# Shaping a nanobody against a Roadblock/LC7 domain-containing protein

The surface that the starting nanobody covers on this Roadblock/LC7 domain-containing protein centers on a helix near the N-terminus, with a neighboring loop and strand. It mixes exposed hydrophobic side chains with charged ones. All structures and binding outcomes here come from computation, and none has been measured.

Target sequence: MEDYKSFLEVLMVSNKNIRFSAICSLDGELLFQKRREDVKELFSLEETKKQLNQTIESWKTRAEIKDKIGNPLYSVTSYEKIKRMTISIDSEHLLFISMDNKNDEVEMLKKIDMKNISALLDIGLTTS

Starting nanobody: ELQLVESGGGLVQAGGSLTVSCAASGFTVSDYAMGWSRQAPGKERELVAGILSDTEIIYADTVKGRFTISRDNAKNTLYLQMNSLKPEDTAMYYCARMDINRRRFTARRYWGQGTQVTVSG

Predicted starting complex, target first:
């Protein structure tokens, strides 16, 4: 847990576009959250908790078919102003990220070729 | 074997400057991500500056433009130059090696003992 919190702190300091990040258990427990200080809150604490719970339930639904296509790894929902990411960090925990929408993965997909799709899948969630 | 020893803290007037140092032994500073964190009384320890690689240097917004992180590979030492100091910068400053694993989303930190910086006025 402390190693995840440390990684998240490095992530938040290194990425100024991230507005909010959280680590949640699949049981719905909010284990760590960090909000960027210079950013106006878009959502109340109650709205944030509701959105996190909705994300966790959606994640569990996606995992129901894991025996056929494997575990869900991440999802991205892009709004006009913000982008939200949900990332599996282990079998029991999710990383939730909300950021300013400065990249448009949808526009890359509209220029369809396999190189563009591969580039989106390799968006730097891990660096080897 | 791994040791991090911070030094150079002290009392400084608001608006002044101070450099803190972190001498490392048991490993080579340039091979690892390194950072400075601080902890003010009653607050959580927070990352203020990091060298993640030769080309990736990060700063918390609260210190950007005032603090400069650097390292001297010949001396195996990490530095934090702090300019335009404010009373809000008063804290214990800790050096850390950060073993970052981006595939596992983990960063294990190995801490020094810290050096106190107190900004008056």
């Amino acid at each position: 847990m402390e190693d995840y919190k440390s990684f998240l702190e490095v992530l938040m300091v290194s990425n100024k576009n991230i507005r909010f990040s959280a680590i949640c258990s699949l049981d719905g427990e909010l284990l760590f959250q960090k909000r960027r200080e210079d950013v106006k809150e878009l959502f109340s604490l109650e709205e944030t908790k509701k959105q996190l719970n909705q994300t966790i339930e959606s994640w569990k639904t996606r995992a129901e078919i894991k025996d056929k296509i494997g575990n869900p790894l991440y999802s991205v929902t892009s709004y006009e102003k913000i982008k939200r990411m949900t990332i599996s960090i282990d079998s029991e925990h999710l990383l939730f990220i909300s950021m300013d929408n400065k990249n448009d993965e949808v526009e890359m997909l509209k220029k369809i070729d396999m190189k563009n799709i591969s580039a989106l899948l390799d968006i730097g969630l891990t660096t080897s | 074997e791994l040791q991090l020893v911070e030094s150079g803290g002290g009392l400084v007037q608001a608006g002044g400057s101070l450099t803190v140092s972190c001498a490392a032994s048991g490993f080579t500073v340039s091979d690892y991500a390194m950072g400075w964190s601080r902890q003010a009384p009653g607050k959580e320890r927070e990352l203020v500056a990091g060298i993640l690689s030769d080309t990736e240097i990060i700063y918390a917004d609260t210190v950007k433009g005032r603090f400069t992180i650097s390292r001297d590979n010949a001396k195996n030492t990490l530095y934090l130059q702090m300019n335009s100091l404010k009373p809000e910068d008063t804290a214990m400053y800790y050096c850390a090696r950060m073993d970052i694993n981006r595939r596992r989303f983990t960063a294990r930190r190995y801490w020094g003992q810290g050096t106190q910086v107190t900004v008056s006025g």

Residues are numbered sequentially along each chain, not by an antibody scheme.

## 1. Position 109

Binder R109, in CDR3, hydrogen-bonds to target S6 and forms a salt bridge with target E9. What does R to F at position 109 do?

Predicted binding is stronger, and this variant becomes the running best. F109 lies against target S6 and V10, so covering hydrophobic helix surface probably outweighs the lost polar contacts.

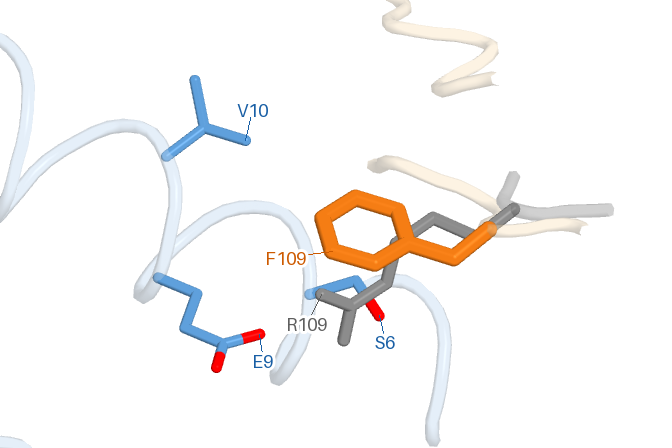
R to F at position 109, with the old side chain gray, the new one orange, and target S6, E9 and V10 blue. Each close-up shows one of several predicted models, with close polar atoms joined by dashes; some don't hold up in repeat predictions, and the text doesn't count them.

## 2. Positions 52, 56 and 107

In CDR2, L52 touches target V10 and E56 has no steady partner, while CDR3's A107 meets target D3, S6 and F7. What follows from L to R at position 52, E to N at position 56 and A to V at position 107?

Together they strengthen predicted binding and are carried forward. R52 reaches L125 and T127 in the target's C-terminal tail, N56 hydrogen-bonds to the backbone of target L125 and T126, and V107 adds target V10. Binder A33, I58 and M98 also gather around that leucine. Engaging the tail likely helps, though this variant cannot apportion the credit.

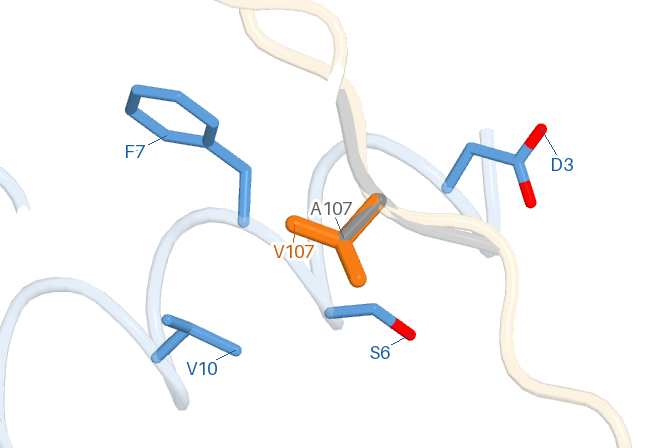
A to V at position 107 beside target D3, S6, F7 and V10, with the old binder overlaid on the new pose.

## 3. Positions 56, 100 and 107

Binder N56 and I100 contact target L125 and T126, and binder V107 sits on the helix. How do N to L at position 56, I to P at position 100 and V to I at position 107 fare?

Predicted binding is far weaker. No reliable pose emerges, so contacts cannot explain the loss. Leucine lacks asparagine's hydrogen-bonding side chain and proline may distort CDR3, but any of the three could be responsible.

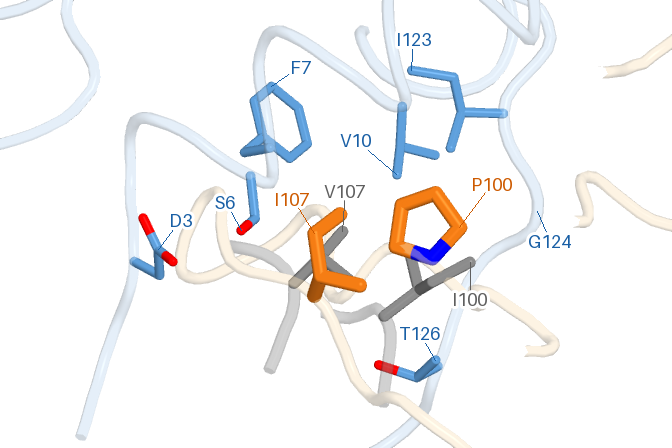
V to I at position 107 and I to P at position 100, with target residues including F7, V10 and T126.

## 4. Position 52

Binder R52 rests against target L125 and T127. What happens with R to L at position 52, which restores the starting residue?

The reversal weakens predicted binding. L52 returns to target V10, while binder A33 and I58 lose target L125 and N56 loses its hydrogen bond there. Arginine appears to help hold the tail where its neighbors can reach it.

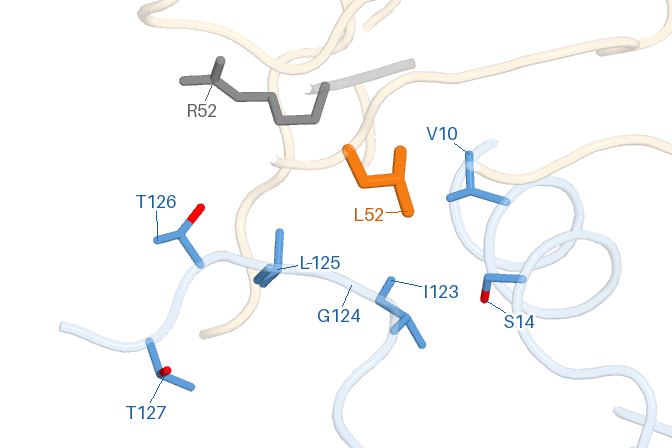
R to L at position 52, with target V10, S14 and I123 through T127.

## 5. Positions 52 and 102

Binder R52 lies along the tail, and CDR3's R102 contacts target S118, I123, T126 and S128. What comes of R to M at position 52 with R to Y at position 102?

This pair leaves predicted binding much weaker. M52 only grazes target V10, Y102 finds no lasting contact, and binder N56 loses both hydrogen bonds to the tail. Either substitution could have loosened that segment.

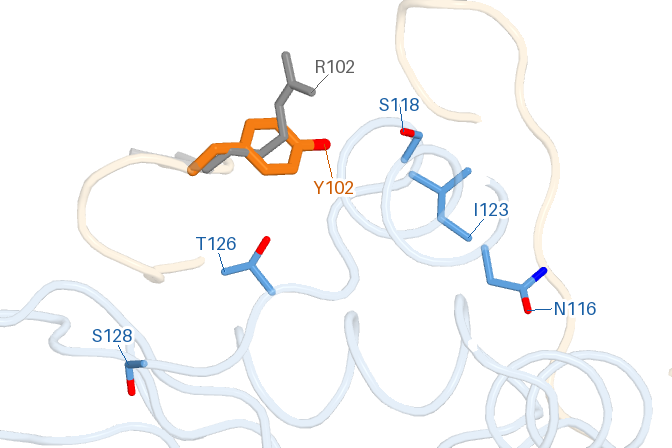
R to Y at position 102, with target N116, S118, I123, T126 and S128.

## 6. Positions 30 and 106

CDR1's S30 makes no steady target contact, while CDR3's T106 touches target D3 and Y4. What is the effect of S to G at position 30 and T to K at position 106?

Stronger predicted binding makes this the new running best. G30 stays off the target and K106 keeps the same partners, while binder D61 gains a salt bridge with target R36. A positive charge near target D3 may help, but the contacts do not settle which substitution matters.

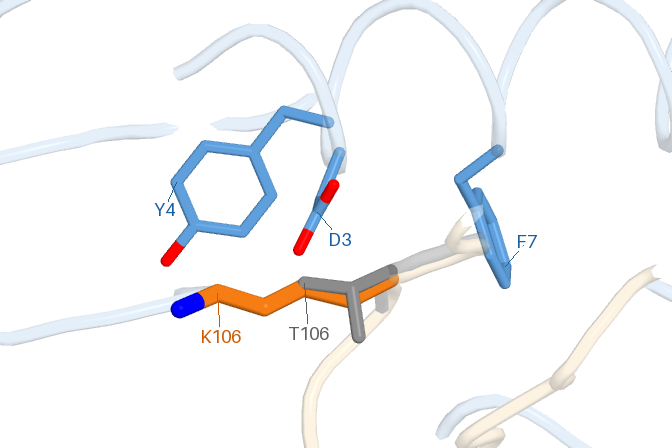
T to K at position 106, with target D3, Y4 and F7.

## 7. Positions 98 and 106

In CDR3, M98 touches target L125 and K106 touches target D3 and Y4. How does the design respond to M to I at position 98 and K to W at position 106?

Predicted binding becomes far weaker. I98 only brushes target V10 and L125, while W106 keeps lysine's partners. The shorter reach of isoleucine, the lost positive charge, or both may be the cause.

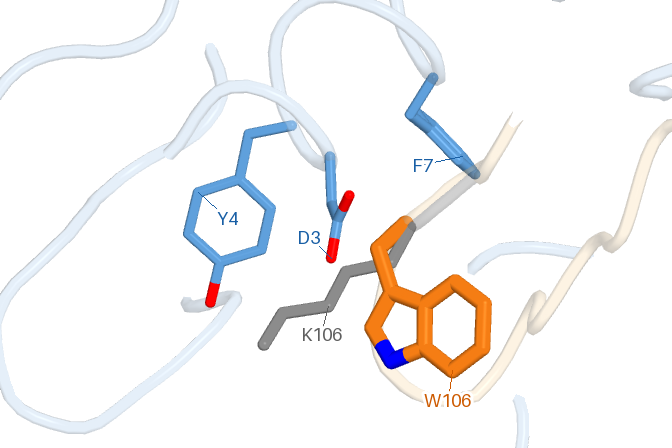
K to W at position 106, with target D3, Y4 and F7.

## 8. Positions 52 and 106

Binder R52 meets target L125 and T127, and binder K106 meets target D3 and Y4. What do R to L at position 52 and K to T at position 106 do together?

The result is much weaker predicted binding. L52 again moves to target V10, binder A33 and N56 lose target L125, and T106 keeps lysine's contacts. The drop exceeds that of variant 4, hinting that K106 contributes, although the backgrounds also differ at position 30.

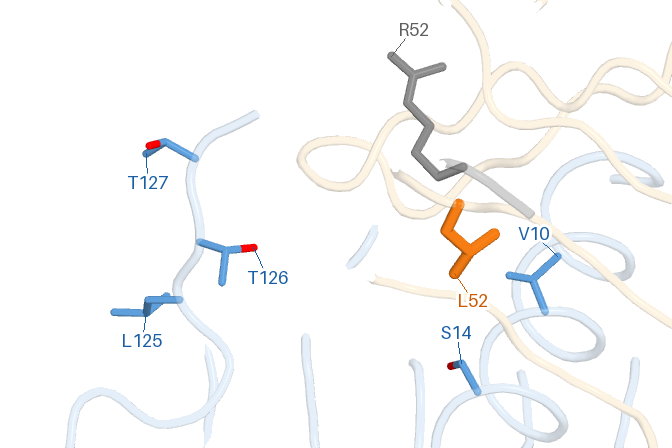
R to L at position 52, with target V10, S14, L125, T126 and T127.

## 9. Positions 58, 100 and 103

CDR2's I58 touches target V13, S14 and L125. In CDR3, I100 touches target L125 and T126, and R103 target N116. What about I to L at position 58, I to V at position 100 and R to K at position 103?

Binding is predicted to be weaker. L58 and K103 retain the old partners, but the shorter V100 no longer reaches target L125, a plausible though unisolated cause.

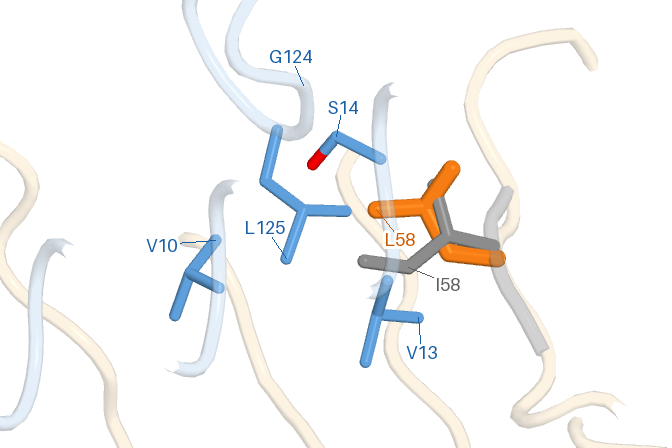
I to L at position 58, with target V10, V13, S14, G124 and L125.

## 10. Position 107

Binder V107 shares a backbone hydrogen bond with target D3 and nestles against target S6, F7 and V10. What does V to L at position 107 bring?

One added carbon makes predicted binding far weaker. Of those partners L107 keeps only F7, and binder N56 and Y59 lose contacts too. The site seems too tight for leucine.

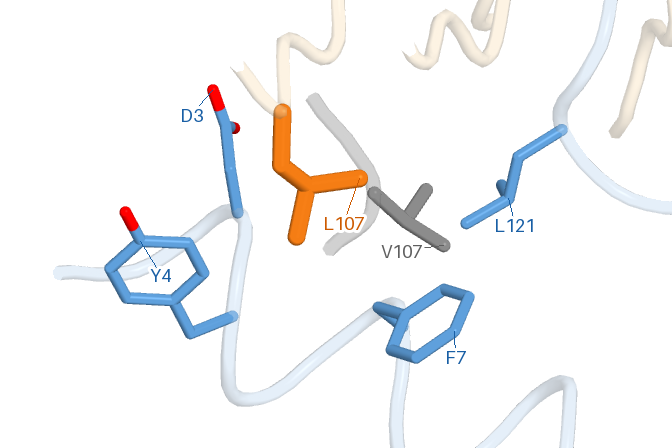
V to L at position 107 near target D3, Y4, F7 and L121, with the old binder overlaid on the new pose.

## 11. Position 50

CDR2's G50 makes only glancing contact with target L125. How does G to S at position 50 turn out?

Predicted binding weakens sharply. S50 has no steady partner, binder A33 loses target L125, and binder N56 loses both tail hydrogen bonds. Glycine probably leaves room for the target's leucine that even serine takes away.

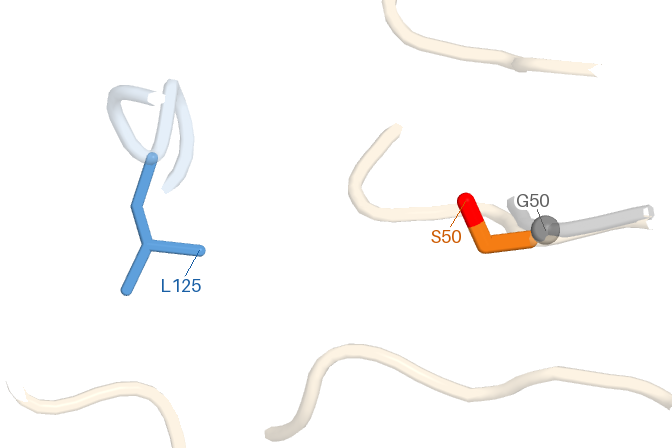
G to S at position 50, with target L125.

## 12. Position 52

Binder R52 spans target L125 and T127. What is the outcome of R to S at position 52?

This variant's predicted binding is far weaker. S52 still touches target L125, but binder A33 and N56 lose their hold on it. Serine is presumably too short to support the tail as arginine does.

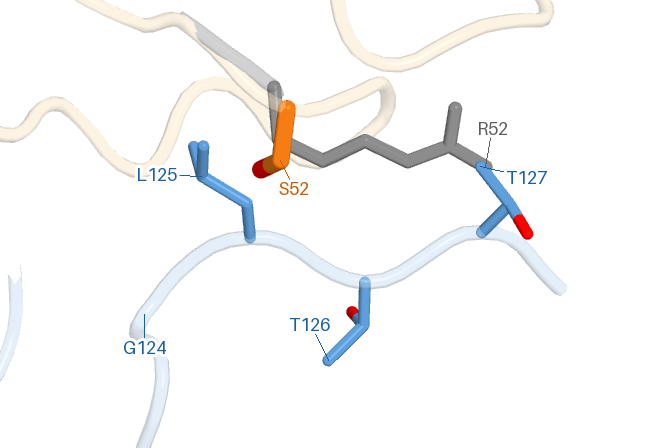
R to S at position 52, with target G124 through T127.

## 13. Position 56

Binder N56 hydrogen-bonds to the backbone of target L125 and T126. What changes with N to F at position 56?

Predicted binding comes out weaker. F56 merely skims target G124, L125 and T126. Its ring cannot make the amide's hydrogen bonds and apparently offers little packing in exchange.

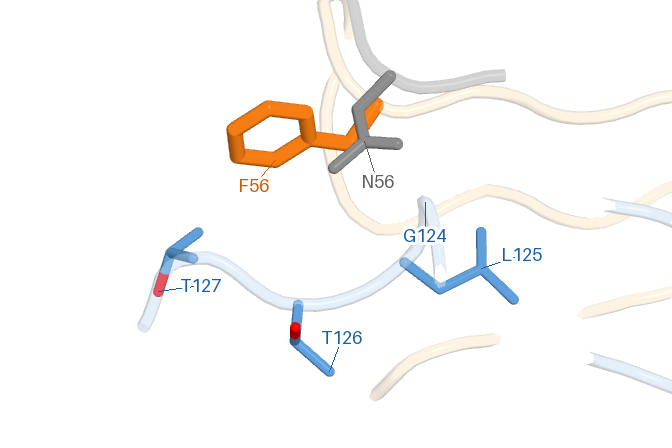
N to F at position 56, with target G124 through T127.

## 14. Position 59

CDR2's Y59 hydrogen-bonds through its backbone to target K16. How does Y to W at position 59 compare?

Predicted binding is essentially unchanged, and the running best keeps tyrosine. W59 makes the same bond, likely because it does not depend on which aromatic side chain is present.

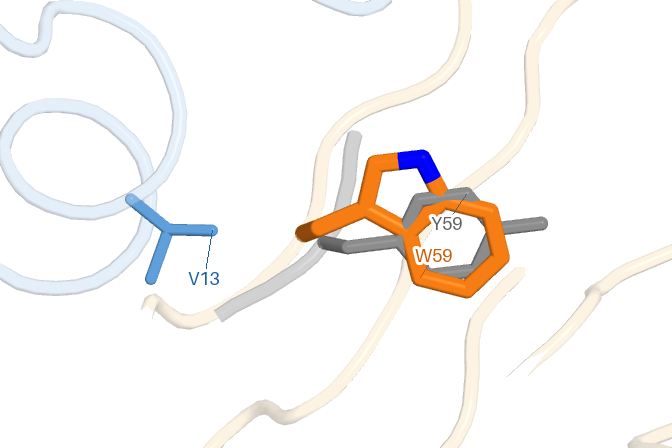
Y to W at position 59, with target V13.

## 15. Position 56

Binder N56 rests on target L125 and bonds to the backbone there and at T126. What results from N to H at position 56?

Histidine gives weaker predicted binding. H56 keeps only the bond to target T126, suggesting that polarity alone cannot replace asparagine's geometry.

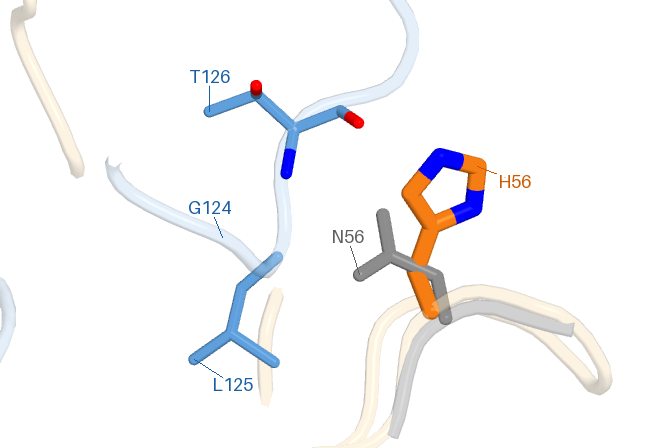
N to H at position 56, with target G124, L125 and T126.

## 16. Position 52

Binder R52 contacts target L125 and T127. Where does R to F at position 52 lead?

It leads to much weaker predicted binding. The pose shifts, F52 settles on target V10, and binder A33 and N56 lose target L125. Like leucine and methionine, phenylalanine seems to favor the helix at the tail's expense.

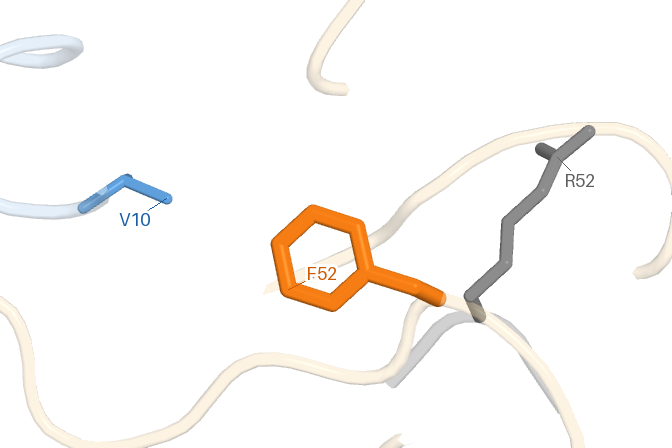
R to F at position 52 near target V10, with the old binder overlaid on the new pose.

## 17. Positions 56 and 106

Binder N56 bonds to the tail's backbone, and binder K106 touches target D3 and Y4. What happens with N to D at position 56 and K to P at position 106?

Predicted binding is far weaker. The nanobody shifts, D56 lies near the like-charged target D122, and P106 keeps only target Y4. Charge repulsion, lost hydrogen bonds and proline's constrained backbone could all contribute.

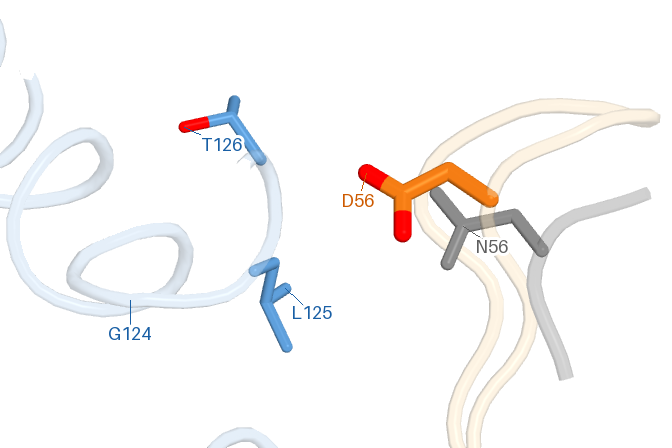
N to D at position 56, with target G124, L125 and T126.

## What this target wants from a binder

The best design is variant 6, which also carries the substitutions of variants 1 and 2. Its predicted binding is far stronger than the starting nanobody's, and its interface is modelled with confidence.

Final nanobody: ELQLVESGGGLVQAGGSLTVSCAASGFTVGDYAMGWSRQAPGKERELVAGIRSDTNIIYADTVKGRFTISRDNAKNTLYLQMNSLKPEDTAMYYCARMDINRRRFKVRFYWGQGTQVTVSG

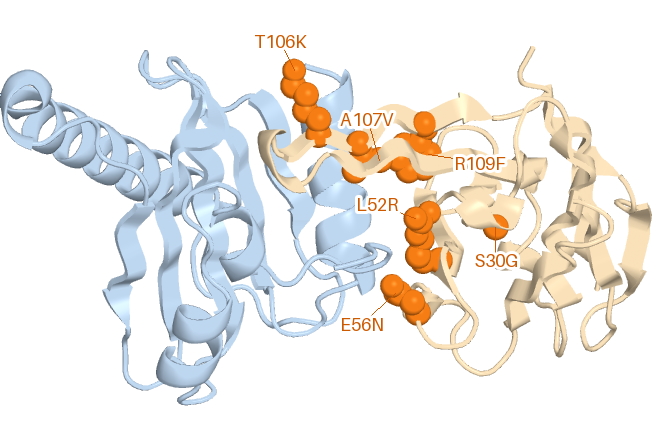
The final complex, with the target pale blue, the binder pale orange and side chains that differ from the start as orange spheres.

The predictions favor a binder that holds both the target's N-terminal helix and its C-terminal tail. On the helix, they favor phenylalanine at binder position 109, a compact valine at 107 and, less certainly, lysine at 106. Binder L47 and F105 add hydrophobic contacts, though neither is varied here.

At the tail, they favor surrounding target L125: arginine at binder position 52, asparagine at 56 to bond to the backbone, and glycine at 50 to leave space. Binder M98 and I100 look worth keeping, although they change only alongside other residues.

The predictions disfavor hydrophobic residues or serine at 52, rings at 56, leucine at 107 and even a small side chain at 50. Proline at 100 or 106 and a negative charge at 56 are also suspect, on the evidence of combined substitutions alone.